Point mutations in a minibinder against ribosomal protein bS6

The target is small ribosomal subunit protein bS6 from Verrucomicrobiae.

Target sequence: MKRKYEGVYVLKMQGQEEGVEEMVGSITKELESSGAALEQIDRLGRREFANTNHAKQSHGYYVQFQFEAEPAAIENVEARLKLNDQVMLQHYRRL

Starting binder sequence: SKRAAIKRAIAVLERLLARLAAGGAAEEDEEDDGVGPTDDSYQFLMNLYRFLRDSIAKGQVDEKIVRLVLN

Structure prediction before any mutation:
């Protein structure tokens, strides 16, 4: 049974905004190949956080996807995207 | 009203982070949903929390992040 979900991804941005669109396309492919039906993509943009344990800062490009998928598809997409080192963080919740 | 939205978003993040820190599921235990906290969820939520706390201390409003949290 498909449900509505939100997935938010933090993408590496080592001065390569061009790579963000490539990664958005890759995430789209992973979601669709797992049976998800994409409804919306929102590019939230770059954010930097100054207070992350003496590291210069935690930063990345934040993108939000809204989609319908079976719950099992979330586990599959997460596992596959963990293998991609351009995805720094991924967070999912049901809408 | 924007300050109220930021404060509500901070409160949401505090609740979610507290549930994750206690080792409980942050979701409402709907096993059928199948989607619970991941290894990234704590760090993701902590990053947003720190960002919003810093923003409110500086008098800055990030409406997209606030909406993301409150959505």

All structures here are computed rather than measured, as is every verdict on whether a mutation strengthens, weakens or preserves binding.

1. The starting binder is the first template, meaning the best design so far, against which each candidate is compared. The mutation p.Asp39Ser replaces a loop aspartate that forms a salt bridge with target Lys82. Predicted affinity is far lower, so the template stays. The candidate has no reliable modelled position on the target, probably because a short, neutral serine cannot replace the charge pairing.

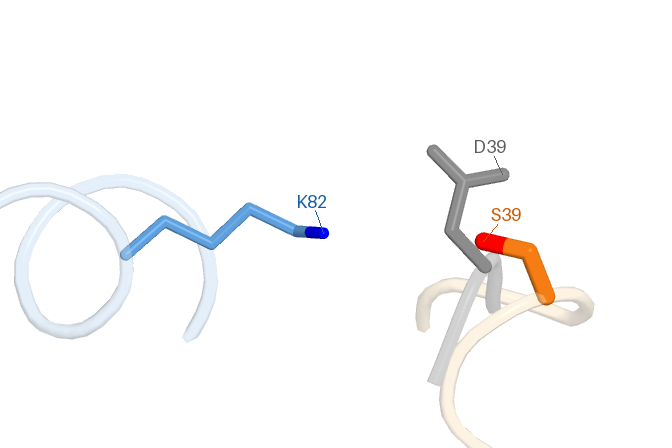
Close-up of p.Asp39Ser by target Lys82, with the old side chain in gray, the new one in orange and the target in blue. In every panel, a dashed line is a polar contact in that particular model; some don't hold up in repeat predictions, and the text doesn't count them.

2. In the same loop, p.Gly34Ser changes a glycine that only grazes target Glu75. This candidate comes out far behind in the prediction and is dropped. Its placement is uncertain, and so faint a contact does not explain the loss. The loop may need a backbone shape or a close approach that glycine allows more easily.

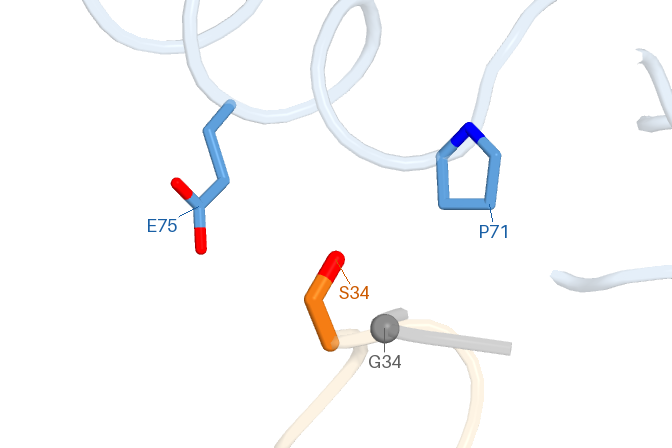
The p.Gly34Ser candidate laid onto the template's pose, with target Pro71 and Glu75.

3. Binder Asp33, also in the loop, makes salt bridges with target Arg3 and Arg94. With p.Asp33Thr, the design is predicted to bind far worse, and the aspartate is kept. No dependable bound arrangement emerges. Threonine can hydrogen bond but has no negative charge, which is likely what holds this stretch against the arginines.

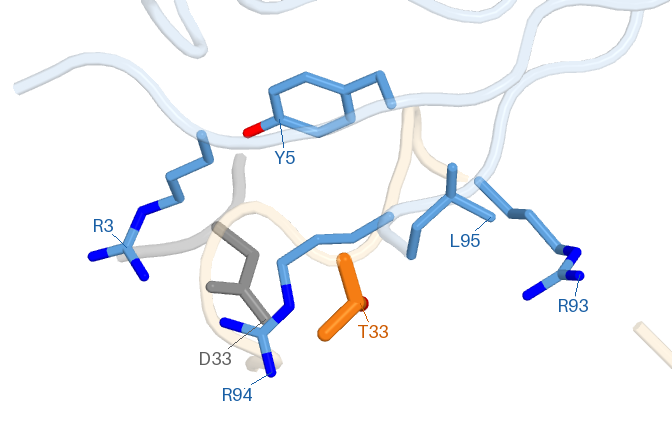
The p.Asp33Thr candidate overlaid on the template's pose, near target Arg3, Arg93 and Arg94.

4. The mutation p.Asp40Gln falls in helix 2, where the aspartate rests against target Leu89 and hydrogen bonds to the backbone of target Gln90. Predicted affinity is much lower, leaving the template unchanged. The modelled complex is too uncertain to read contacts from. Glutamine is longer and neutral, so it may miss a backbone bond that the short carboxylate makes well.

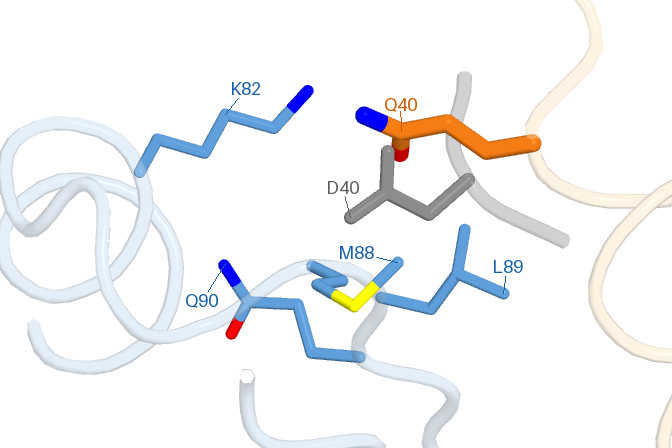
The p.Asp40Gln site with target Lys82, Met88, Leu89 and Gln90.

5. With p.Asp40His, a ring replaces the same aspartate beside target Leu89 and the Gln90 backbone. The candidate lands far behind in the prediction, and Asp40 stays. It cannot be placed on the target with confidence. Since glutamine and histidine can both hydrogen bond, polarity alone seems insufficient here, and aspartate's size or charge probably matters.

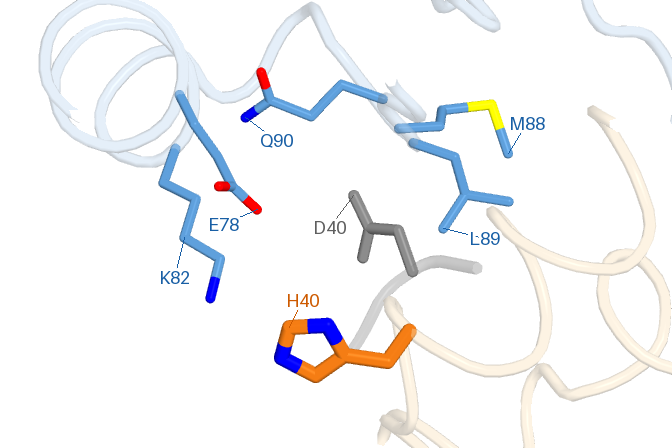
The p.Asp40His site with target Glu78, Lys82, Met88, Leu89 and Gln90.

6. In helix 1, p.Leu16Arg replaces a leucine that has no consistent contact with the target. This candidate is predicted to bind better and becomes the template. The new arginine lies near target Arg93, a like charge. Elsewhere, binder Lys64 gains a hydrogen bond to the backbone of target Arg43, while binder Leu45 and Leu68 lose their packing against target His91 and Leu44, respectively. These contacts do not readily explain the gain, though a small shift in how the binder sits may contribute.

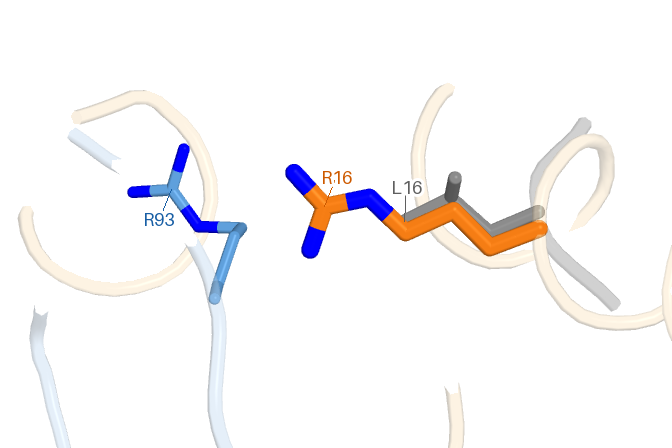
Close-up of p.Leu16Arg with target Arg93.

7. Back in the loop, p.Asp39Pro removes the salt-bridge partner of target Lys82. Predicted affinity is far lower than the template's, and the mutation is discarded. No trustworthy binding mode is found. Proline restricts the backbone, but serine also fares badly here, so the missing charge is the simpler explanation.

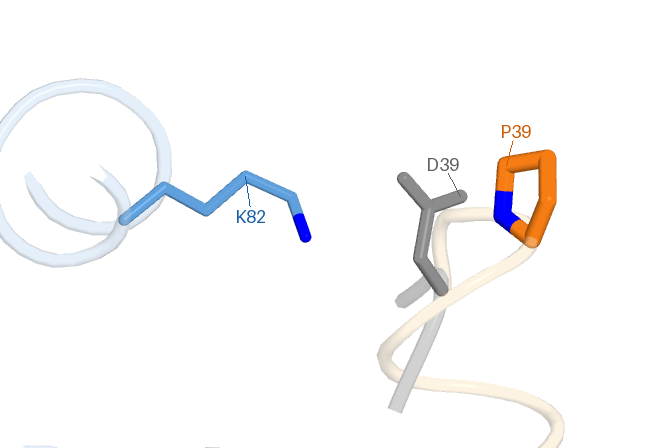
The p.Asp39Pro candidate laid onto the template's pose, beside target Lys82.

8. The mutation p.Arg16Tyr exchanges the helix 1 arginine near target Arg93 for a neutral aromatic residue. The result is predicted to bind far worse, so Arg16 remains. The candidate's position on the target is unresolved, and the cause is unclear. Both leucine and tyrosine trail arginine, which suggests that avoiding the like charge is not what matters most at this site.

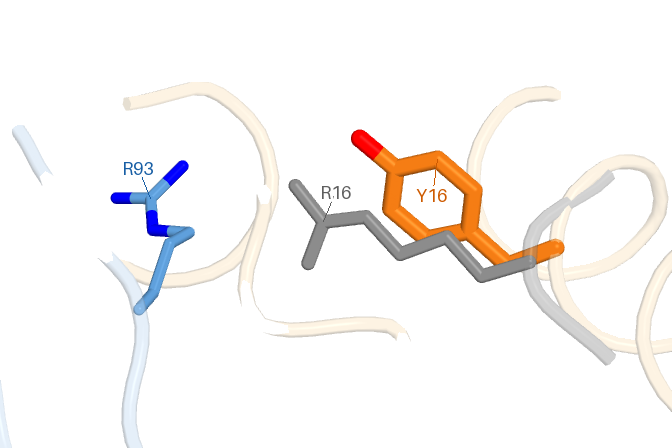
Close-up of p.Arg16Tyr with target Arg93.

9. With p.Asp39Arg, the loop residue that pairs with target Lys82 has its charge reversed. This comes out far behind in the prediction and is not carried forward. The complex again lacks a reliable geometry. Arginine may repel the lysine, but what it shares with serine and proline is the absence of a carboxylate, pointing to the salt bridge as an anchor.

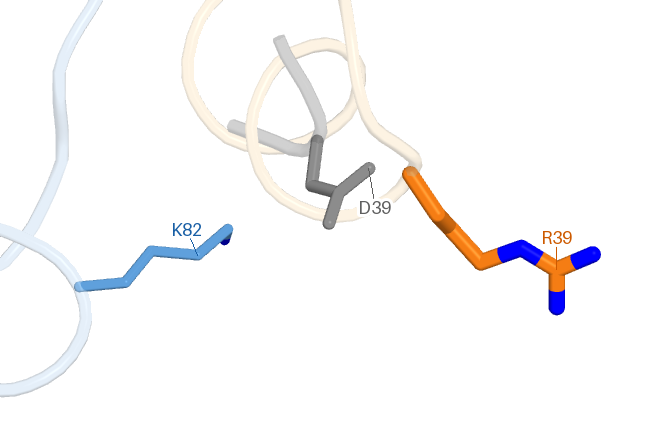
The p.Asp39Arg candidate overlaid on the template's pose, with target Lys82.

10. Binder Asp62, in the loop before helix 3, forms a salt bridge with target Arg47. After p.Asp62Tyr, predicted affinity is much lower, and the template stands. The tyrosine makes only glancing contact with that arginine. An aromatic ring can stack on a guanidinium group, but here it apparently offers little in return for the lost charge pair.

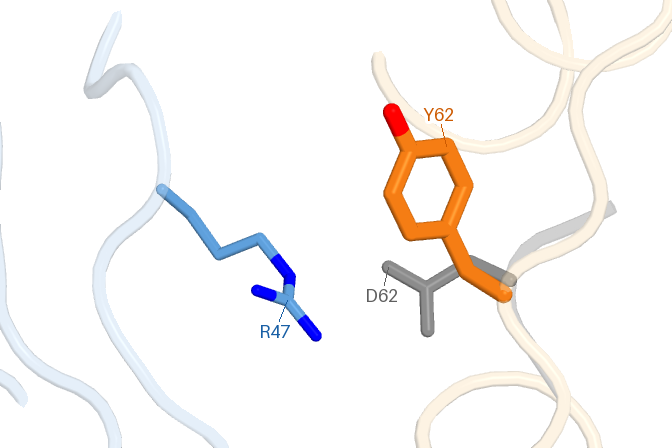
The p.Asp62Tyr site beside target Arg47.

11. In helix 2, p.Phe51Ile replaces a phenylalanine that lies against target Arg47. The candidate comes out ahead in the prediction, so Ile51 joins Arg16 in the template. Isoleucine keeps the Arg47 contact and also reaches target Tyr62, while binder Asp32 picks up packing against target Arg3. The compact, branched side chain probably fits this part of the target's sheet better than a flat ring.

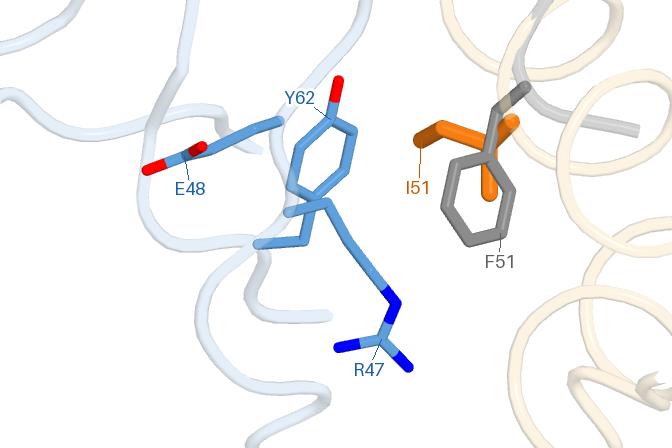
Close-up of p.Phe51Ile with target Arg47, Glu48 and Tyr62.

12. The mutation p.Gly36Ile adds a side chain at a loop position with no lasting target contact. Predicted affinity is higher, and this candidate becomes the template. Ile36 nestles against target Tyr5, Ile74 and Tyr92, and its backbone hydrogen bonds to that of Tyr92. Nearby, the backbone of binder Asp33 bonds to target Arg93, and binder Gly34 pairs backbone to backbone with target Arg94. Binder Val35 trades target Tyr5 for His91, and binder Asp32 loses its packing and salt bridge with target Arg3. Isoleucine favors an extended backbone, so it plausibly both covers a hydrophobic patch and aligns the loop along the target's strand.

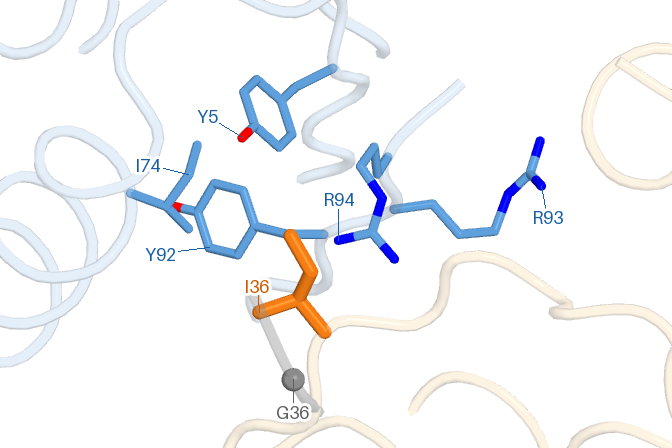
Close-up of p.Gly36Ile with target Tyr5, Ile74, Tyr92, Arg93 and Arg94.

13. In the current template, Leu45 of helix 2 touches target His91, and p.Leu45Ile moves its branch point. Predicted binding is about the same, so leucine is retained. Isoleucine still meets the histidine, although binder Thr38 loses its packing against target Tyr92. The exact side-chain shape appears to matter little here.

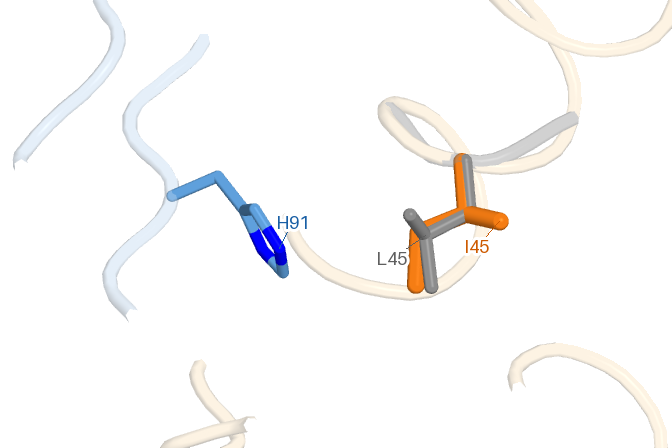
The p.Leu45Ile site with target His91.

14. With p.Leu45Thr, the same leucine against target His91 becomes smaller and more polar. The candidate finishes roughly level in the prediction, and the template is unchanged. Threonine has no persistent target contact. Binder Ile36 gains packing against target Arg93 as binder Arg16 loses it, binder Thr38 comes off target Tyr92, and binder Ser41 loses its hydrogen bond to target His91. Position 45 therefore seems to contribute little, unless the new packing offsets the losses.

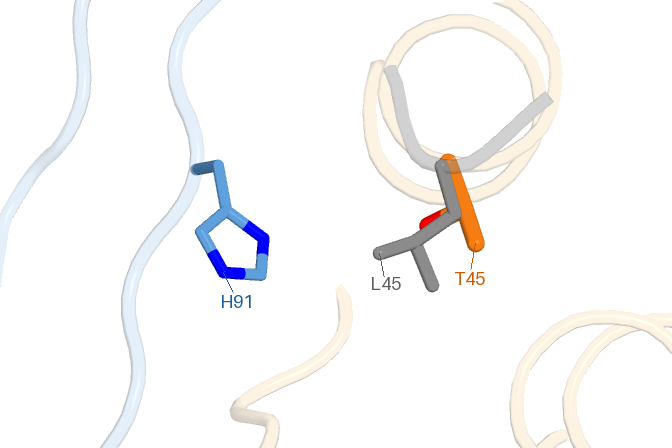
The p.Leu45Thr site with target His91.

15. Binder Phe44 in helix 2 sits against target Val8, Val10, Tyr62, Leu89 and His91. The mutation p.Phe44Ile leaves predicted affinity essentially unchanged, and phenylalanine stays. Isoleucine covers much the same patch, exchanging target Tyr62 for Gln90. Binder Ser41 gains packing against target His91, and binder Asn47 and Lys64 gain hydrogen bonds to target Tyr62 and the Arg43 backbone, respectively. The backbone of binder Asp33 loses its bond to target Arg93. Hydrophobic coverage probably matters more here than an aromatic ring.

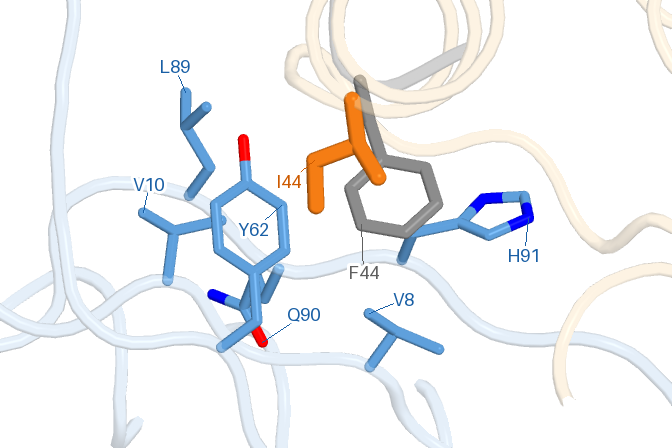
Close-up of p.Phe44Ile with target Val8, Val10, Tyr62, Leu89, Gln90 and His91.

16. The mutation p.Arg50Asn shortens a helix 2 residue that only brushes target Ala50 and Asn51. The candidate is predicted to bind about as well as the template and is not adopted. Asparagine settles against target Ala50, while target His54 gains packing from binder Gln43 and a hydrogen bond from binder Asn47. These added contacts seem to be too peripheral to shift the balance.

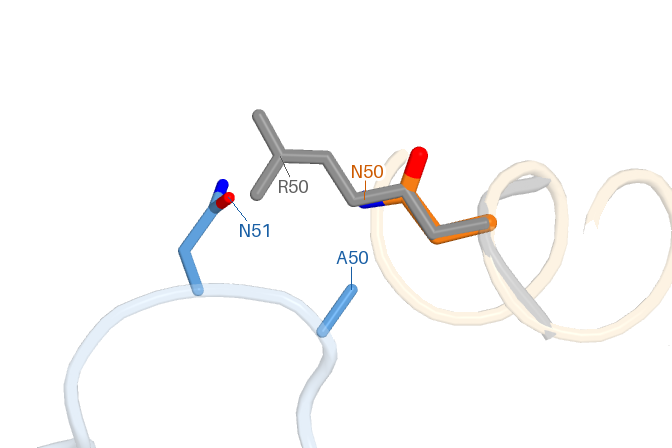
The p.Arg50Asn site with target Ala50 and Asn51.

The best design overall is candidate 12, which carries p.Leu16Arg, p.Gly36Ile and p.Phe51Ile. It is predicted to bind far better than the starting binder, and its interface is modelled with confidence.

Final binder sequence: SKRAAIKRAIAVLERRLARLAAGGAAEEDEEDDGVIPTDDSYQFLMNLYRILRDSIAKGQVDEKIVRLVLN

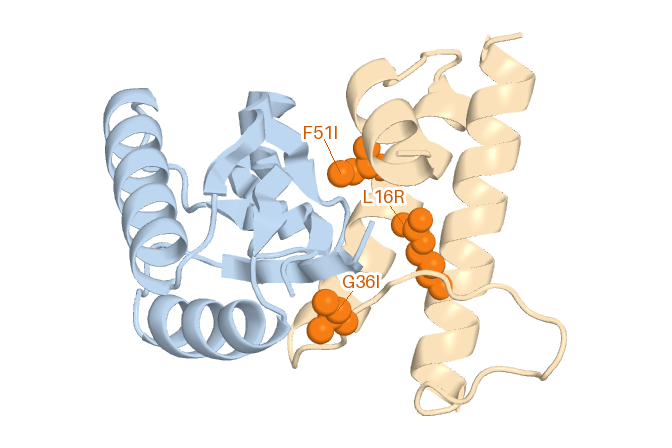
The whole final complex, with the target in pale blue, the binder in pale orange and the side chains that differ from the start as orange spheres.

For this target, the predictions favor aspartates at binder positions 33, 39 and 62, near target Arg94, Lys82 and Arg47 respectively, and at position 40, which bonds to the target's Gln90 backbone. Asp33 is tested only before the loop rearranges, and in the final design binder Asp32 holds the salt bridge to target Arg94. The loop does best with glycine at 34 and isoleucine at 36, pairing its backbone with the target strand from Tyr92 to Arg94.

In the helices, the predictions favor a hydrophobic side chain at binder position 44, where phenylalanine and isoleucine both serve, and isoleucine at 51 against target Arg47 and Tyr62. Arginine is preferred at 16 for reasons the contacts leave open, while 45 and 50 tolerate the changes tried. The things to avoid are neutral or positive replacements for the aspartates at 33, 39, 40 and 62, serine at 34 and tyrosine at 16.